The target is an AMMECR1 domain-containing protein from Eumetazoa.

Target sequence: MNCYRNTNRQIVQHNGYKRRIISKDMAFYCFDMLASHLYRVKEPSRPHFTNDSFPLFVTWKIGHDRRLRGCIGTFSTMPLHAGLKEYTLSSALRDSRFAPITKDELANLHCSVSLLTNFEEGVNCVDWEIGVHGIRIEFYNEKGHKRTATYLPEVAKEQGWTQIQTIDSLLRKGGYKAPISPEMRNTVKVTRYQSEKVTVSYNEFMAAKQRPT

Starting antibody Fv, numbered sequentially along each chain: VH: EVQLQESGPSLVKPSQTLSLTCSVTGDSITSDIWSWIRKFPGNKLEYMGYIDSSGKTNYHPSLKSRISITRDTSKNQHYLQLSSVTTEDTATYYCANLNNGYWGEGTLVTVSA VL: DIVLTQSPATLSVTPGDSVSLSCRASQSVLEFLHWYQQKSHESPRLLIKYASILHSGIPSRFSGSGSGTDFTLSINSVETEDFGMYFCQQNLSRLRTFGGGTKLEIK

Here is the predicted structure of the unmutated complex.
Amino acid sequence: MNCYRNTNRQIVQHNGYKRRIISKDMAFYCFDMLASHLYRVKEPSRPHFTNDSFPLFVTWKIGHDRRLRGCIGTFSTMPLHAGLKEYTLSSALRDSRFAPITKDELANLHCSVSLLTNFEEGVNCVDWEIGVHGIRIEFYNEKGHKRTATYLPEVAKEQGWTQIQTIDSLLRKGGYKAPISPEMRNTVKVTRYQSEKVTVSYNEFMAAKQRPT
Amino acid sequence: EVQLQESGPSLVKPSQTLSLTCSVTGDSITSDIWSWIRKFPGNKLEYMGYIDSSGKTNYHPSLKSRISITRDTSKNQHYLQLSSVTTEDTATYYCANLNNGYWGEGTLVTVSA
Amino acid sequence: DIVLTQSPATLSVTPGDSVSLSCRASQSVLEFLHWYQQKSHESPRLLIKYASILHSGIPSRFSGSGSGTDFTLSINSVETEDFGMYFCQQNLSRLRTFGGGTKLEIK
Repeated sequence: MNCYRNTNRQIVQHNGYKRRIISKDMAFYCFDMLASHLYRVKEPSRPHFTNDSFPLFVTWKIGHDRRLRGCIGTFSTMPLHAGLKEYTLSSALRDSRFAPITKDELANLHCSVSLLTNFEEGVNCVDWEIGVHGIRIEFYNEKGHKRTATYLPEVAKEQGWTQIQTIDSLLRKGGYKAPISPEMRNTVKVTRYQSEKVTVSYNEFMAAKQRPT
Repeated sequence: EVQLQESGPSLVKPSQTLSLTCSVTGDSITSDIWSWIRKFPGNKLEYMGYIDSSGKTNYHPSLKSRISITRDTSKNQHYLQLSSVTTEDTATYYCANLNNGYWGEGTLVTVSA
Repeated sequence: DIVLTQSPATLSVTPGDSVSLSCRASQSVLEFLHWYQQKSHESPRLLIKYASILHSGIPSRFSGSGSGTDFTLSINSVETEDFGMYFCQQNLSRLRTFGGGTKLEIK
């Protein structure tokens, strides 16, 4: 849970056929944007991949052991071109957990792009699959105030939680302070979603820049 | 208090489409998941499908080619259509909210020439 | 589909007897198992929710137990109004399923 909106799992085919949107070009664009900023040169030209809107996260990891170096994103939908530019720079330079990424670190970076997809209403609070789905809950607290809370797909699996334990943790995260009963859980509205993720290294980025069409 | 009531024809001819209305009072149909269930002669219950708060549907695979569940949020009603009926579709039809255990009164639909 | 198998199919008892009805699921439904009573010409009446929680307004002679795959509905001191059909229903999967029912009848 180091990035509150951490890296996500690869897409699972549900409801028959489903097109995969994510591509390495998105992560290459993030590297290009960061490198251009760090070297104070002209931004990359408009990318050729879709500019459709998605919730998204950009994650930087560093070194052989792939330590977290920055991770910022949004659950609000954003056009991909603007969103990837904004969150590339935010995650690299303005993640308050870390110092800004420097040009000396660039060669040791890995970039991940995560797009959130396939939002579905669950029929009950456990109508989602650990390791596949992230979830957002909506509930009323003990004072009658509407609250929401969200976990990314990897969280429950990394914590070793069951679906019930995950819901209870989310209720606490969202500020529910009373005892949690089965009746309370029945009132929780669950939205499940999936993510598409791609990761590239700096070496992959550099190889792709040098490759002719 | 949440109440559900089914309405529609009690007799349908083979090969026609069975059409039923569920009227809901005391709650909005956009706040939860609403199901159709039927009970055959001999007391066997069959889950037919549901419509969720966003209007998305899910149907039992055995009925998928013949079933449609739709809604009208302004009337707070949802609807069952079952096409190409046979005498084997004779049953009492219920609308329900199974998360809370709310059921309509049920309506017997007989499929007969 | 998750298959729910109820036993016995028919249970003949005298008022005042205590009885247990069984529901077995083909795979775990956790605690997402509900019990209904249905009398002739009536809608199903929810008795027990989430395996063991007595629904509001249901007499305390009814109780439920179990989790996972094996569930029991118990009636302590059967009364004459208790005769009828009893169904279990799993509420875990998107496509809910029902047991075949147990008929509780007077001996």

All structures and outcomes here are computed, and none comes from an experiment.

## Design 1: VH I33->T

With VH I33->T in CDR-H1, the modelled interface deteriorates. The isoleucine rests against E121 and V123 in a target loop. Threonine keeps the branched shape but is smaller and more polar, so it probably covers the valine less well. The complex is too uncertain to assign new contacts, and I33 stays.

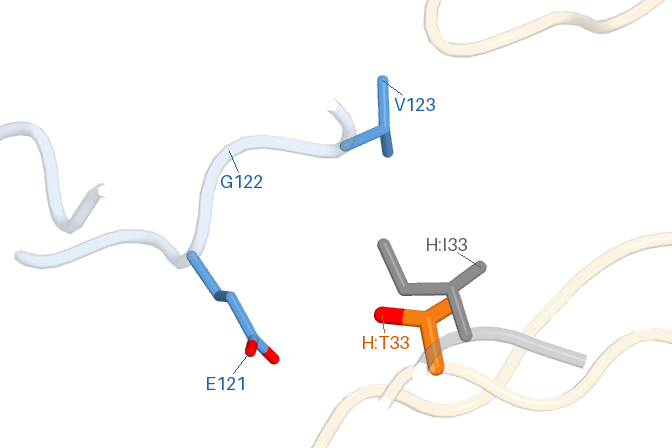
VH I33->T beside target E121, G122 and V123, with the old side chain in gray, the new one in orange and the target's residues in blue. In every panel, a dashed line is a polar contact in that particular model; the text goes by what most predictions agree on, which may be fewer bonds.

## Design 2: VH I33->A

Changing the same residue to alanine, VH I33->A, makes the modelled interface deteriorate sharply. Again there is no reliable pose. Alanine is nonpolar yet fares worse than threonine, which suggests that this position needs enough bulk to reach target E121 and V123.

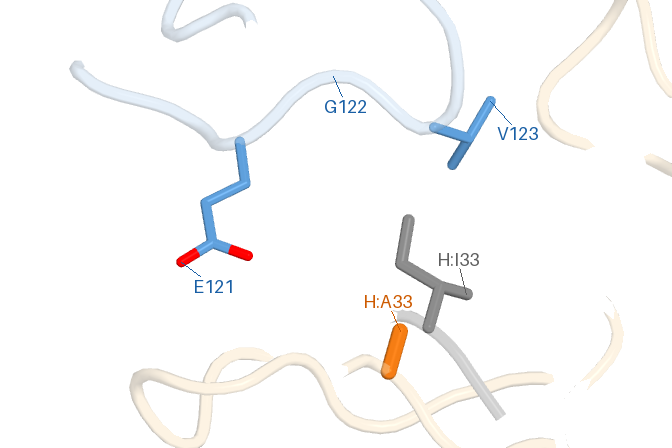
VH I33->A with target E121, G122 and V123.

## Design 3: VH D52->N

The change VH D52->N, in CDR-H2, improves the modelled interface. The aspartate lies against target E121, putting negative charges close together. Asparagine keeps that contact and donates a hydrogen bond to E121, so the likely benefit is trading repulsion for a compatible neutral amide. VL R96, in CDR-L3, also gains a hydrogen bond to the backbone of target V123. This becomes the best design so far.

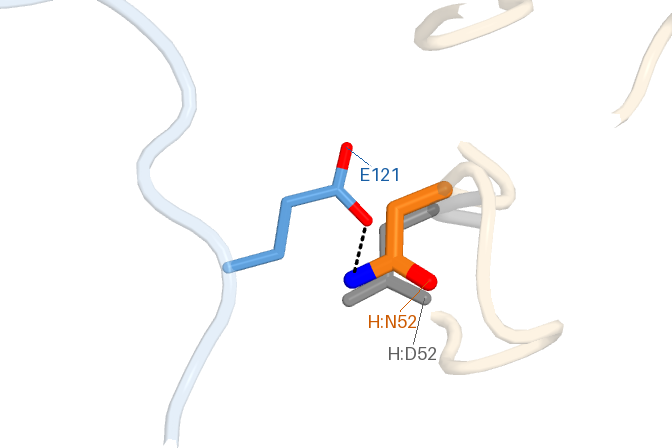
VH D52->N next to target E121.

## Design 4: VL Y50->L

In CDR-L2, VL Y50->L improves the modelled interface further. The tyrosine sits against the target's helical residues P182 and N186 and hydrogen bonds to N186. Leucine touches both but gives up the bond, while nearby VL I53 loses contact with P182. These losses do not explain the gain, though a smaller aliphatic side chain may fit the helix more comfortably. L50 joins N52 in the best design so far.

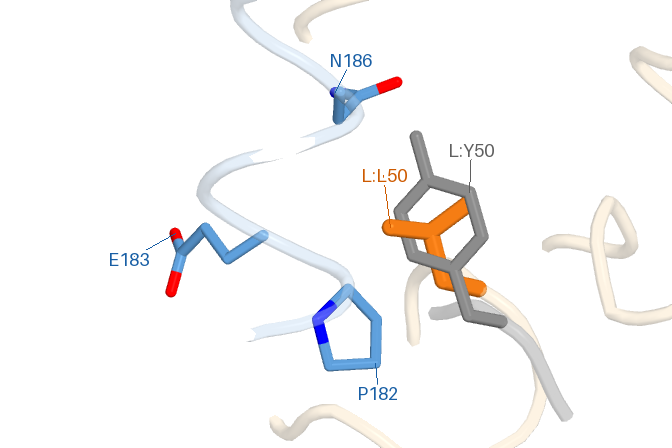
VL Y50->L with target P182, E183 and N186.

## Design 5: VH S53->M and VL R94->L

Pairing VH S53->M in CDR-H2 with VL R94->L in CDR-L3 causes a large deterioration in the modelled interface. Beforehand, S53 hydrogen bonds to target E121 through both backbone and side chain. R94 forms salt bridges with target E120 and D127 and leans on V123, although it is also near the like-charged target R192.

The new complex cannot be placed with confidence. Neither hydrophobic replacement can supply the old polar side-chain interactions, but their separate costs are unknown. Both changes are dropped.

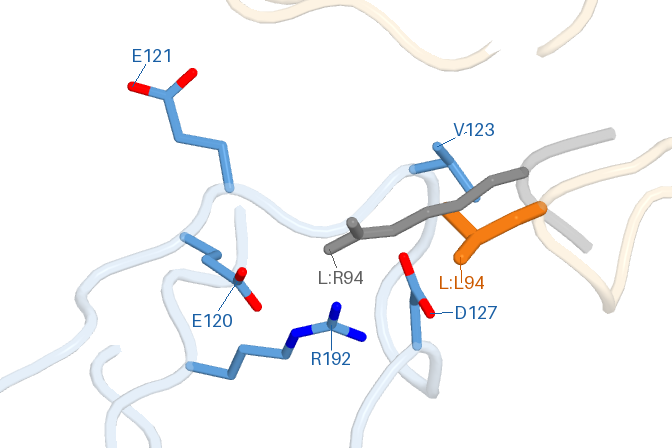
VL R94->L among target E120, E121, V123, D127 and R192.

## Design 6: VH S54->K

After VH S54->K in CDR-H2, the modelled interface is essentially unchanged. Serine and lysine both only graze target E121, and the added positive charge forms no salt bridge. VL R96 picks up contact with target V123, to no clear benefit, and S54 is retained.

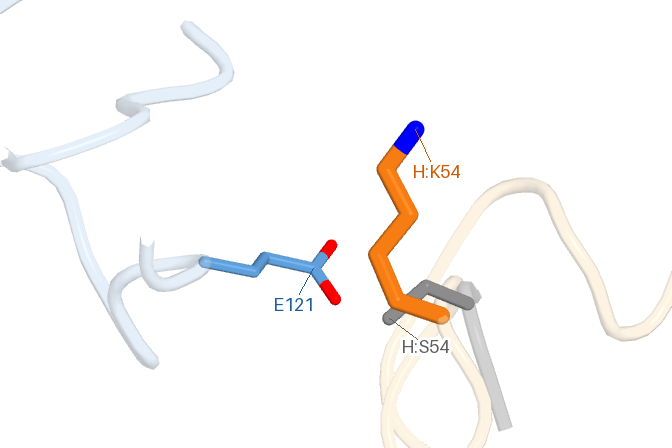
VH S54->K near target E121.

## Design 7: VH S53->N and VL F32->Q

The modelled interface deteriorates badly when VH S53->N is combined with VL F32->Q in CDR-L1. Asparagine still touches target E121 but lacks the serine's hydrogen bonds. The phenylalanine covers N124 and V126 on the target loop, whereas glutamine only brushes N124.

VH N99 gains a hydrogen bond to the target V123 backbone and VL I53 regains target P182, but that is evidently not enough. Either change could account for the decline, and neither is kept.

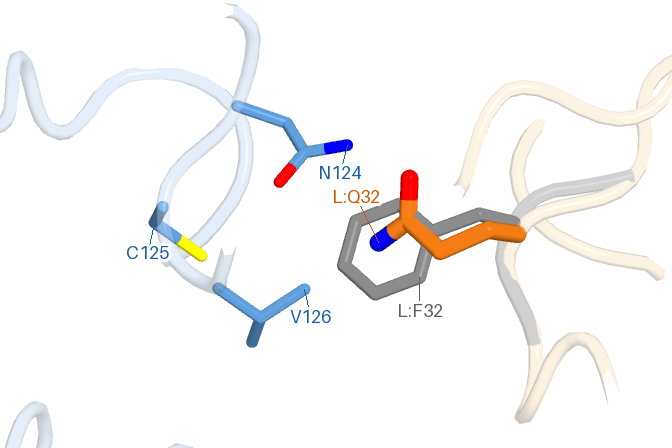
VL F32->Q with target N124, C125 and V126.

## Design 8: VL I53->H

VL I53->H, in CDR-L2, makes the modelled interface deteriorate relative to the best design so far. Isoleucine lies against E183 on the target helix, and histidine keeps that contact while adding a hydrogen bond. The contacts leave the result unexplained. One possibility is that a bond to an exposed glutamate gains little, since water already satisfies that group. The isoleucine remains.

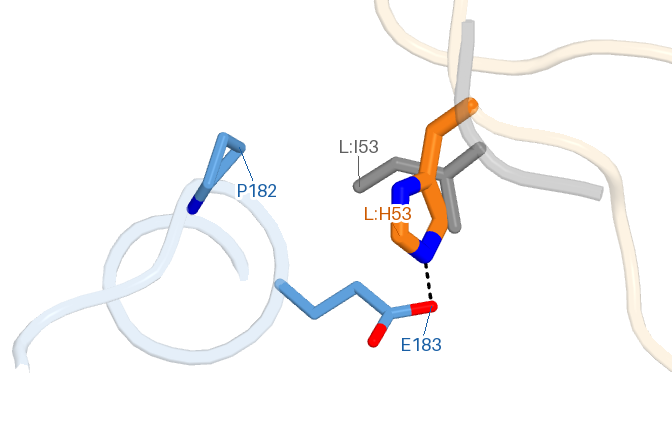
VL I53->H beside target P182 and E183.

## Design 9: VH S53->I

With VH S53->I alone, the modelled interface deteriorates. Isoleucine preserves the backbone hydrogen bond to target E121 and presses against that residue, but has no hydroxyl for the side-chain bond. Neighbouring VH S54 starts hydrogen bonding to E121 without rescuing the design.

A small hydroxyl-bearing residue seems to suit this spot, which is also consistent with the paired methionine and asparagine designs. S53 stays.

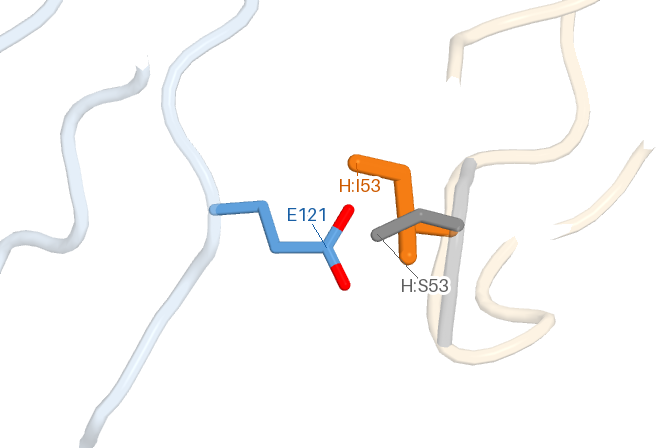
VH S53->I against target E121.

## Design 10: VH S31->Q

The CDR-H1 change VH S31->Q leaves the modelled interface about where it was. Both residues use their backbone to hydrogen bond with K189 on a target strand, which probably explains why the side chain matters little. The change is not carried forward.

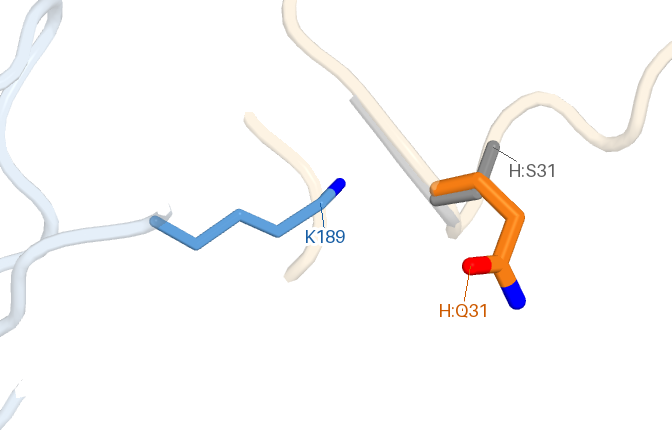
VH S31->Q near target K189.

## Design 11: VH N99->S

Shortening a CDR-H3 residue with VH N99->S makes no appreciable difference to the modelled interface. In the best design so far, the asparagine is only loosely in touch with target V123 and N186. Serine keeps the faint N186 contact, and VL R96 settles against V123. There seems to be little to lose here, and N99 is kept.

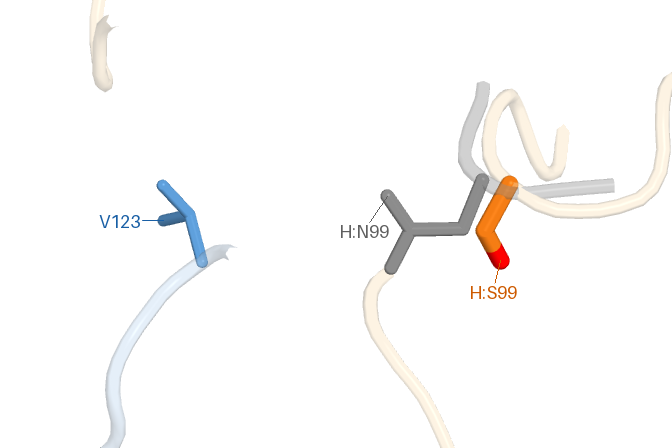
VH N99->S near target V123.

## Design 12: VL I53->K and VL N91->T

When VL I53->K is made together with VL N91->T in CDR-L3, the modelled interface deteriorates. Lysine replaces the isoleucine's contact with target E183 by a salt bridge, but framework residue VL K49 loses its own salt bridge and contact with that glutamate. The new lysine therefore appears simply to displace an existing partner.

Threonine preserves the backbone hydrogen bond from VL position 91 to target N124. The decline cannot be assigned to either change alone, and both are discarded.

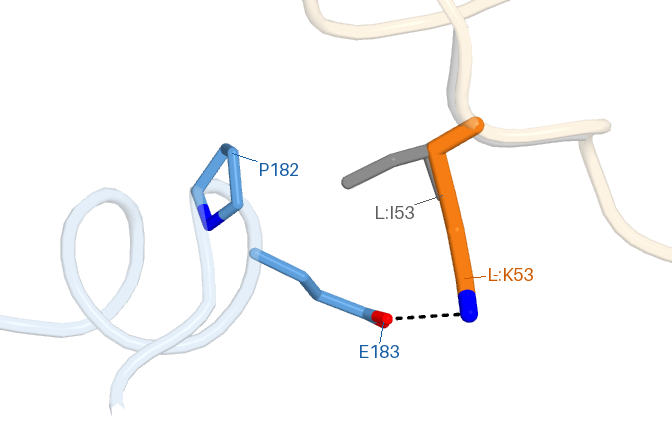
VL I53->K beside target P182 and E183.

## Design 13: VH D32->G and VL L50->Y

Combining VH D32->G in CDR-H1 with the reversion VL L50->Y holds the modelled interface roughly level. Glycine gives up the aspartate's salt bridge with target K189 and only skims target E121. Tyrosine keeps the contacts with target P182 and N186 and restores its hydrogen bond to N186.

Elsewhere, VH N99 bonds to the target V123 backbone, VH N100 bonds to target N186, and VL I53 touches target P182 again. Gains and losses may cancel, so this does not show that D32 is dispensable. The best design so far stands.

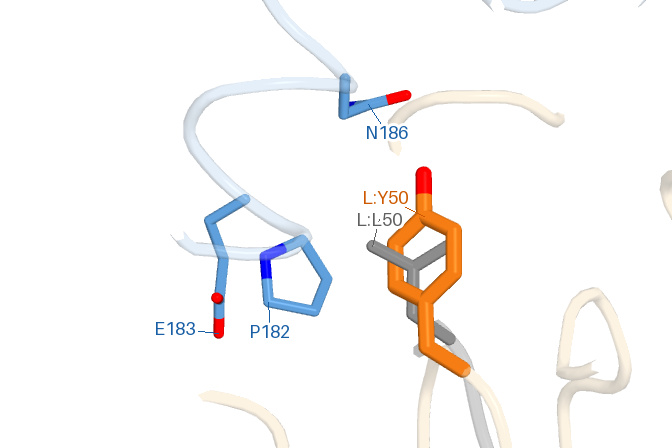
VL L50->Y with target P182, E183 and N186.

## Design 14: VL F32->L and VL L92->K

With VL F32->L and the CDR-L3 change VL L92->K, the modelled interface improves. Leucine at 32 keeps contact with target N124 but lets go of V126. Lysine at 92 retains the backbone hydrogen bond to N124 and now lies against V126, presumably through its hydrocarbon stem, with no salt bridge.

VL L30 also reaches target V126, VL L50 adds target E183, and VL R96 rests on target V123. The gain may come from this wider repacking and cannot be credited to one change. Both are kept.

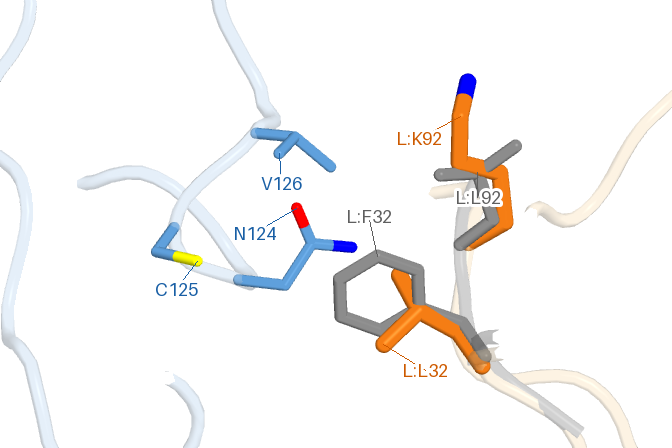
VL F32->L and VL L92->K around target N124, C125 and V126.

## What this target wants

Design 14 is the best overall, carrying VH D52->N, VL Y50->L, VL F32->L and VL L92->K. Its modelled interface is far better than the starting one, although the prediction is only moderately confident.

Final sequence: VH: EVQLQESGPSLVKPSQTLSLTCSVTGDSITSDIWSWIRKFPGNKLEYMGYINSSGKTNYHPSLKSRISITRDTSKNQHYLQLSSVTTEDTATYYCANLNNGYWGEGTLVTVSA VL: DIVLTQSPATLSVTPGDSVSLSCRASQSVLELLHWYQQKSHESPRLLIKLASILHSGIPSRFSGSGSGTDFTLSINSVETEDFGMYFCQQNKSRLRTFGGGTKLEIK

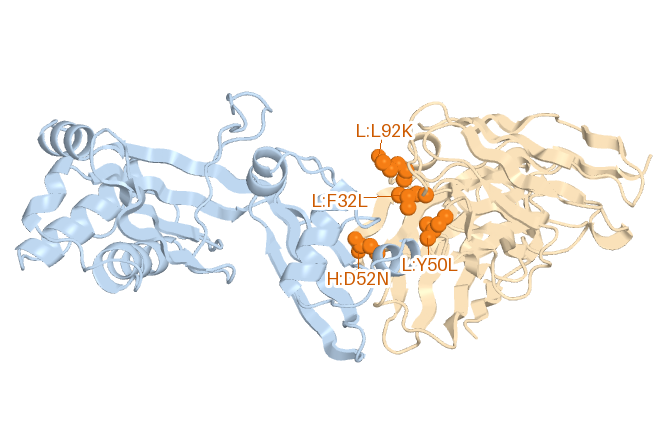
The whole final complex, with the target in pale blue, the binder in pale orange and the side chains that differ from the start as orange spheres.

The predictions favor a binder built around the target loop from E120 to D127. Target V123 is surrounded by VH I33, VH Y50, VL R94 and VL R96, and VH position 33 needs a sizeable hydrophobic side chain. Target E121 suits small, neutral polar partners: asparagine at VH 52 and hydrogen-bonding serine at VH 53. VL R94 pairs with target E120 and D127, though its contribution is never tested alone. The backbones of VL 91 and 92 hold target N124, while VL L30 and K92 cover V126.

On the target helix, the predictions favor leucine at VL 50 against P182, E183 and N186, with VL I53 beside E183 and VL K49 supplying the salt bridge.

They argue against shrinking VH I33, placing an acid beside target E121 at VH 52, or enlarging VH S53. Polar replacements for VL I53 bring no gain in the designs tried, despite their new bonds. The changes at VH 31, 54 and 99 are tolerated but offer no predicted advantage.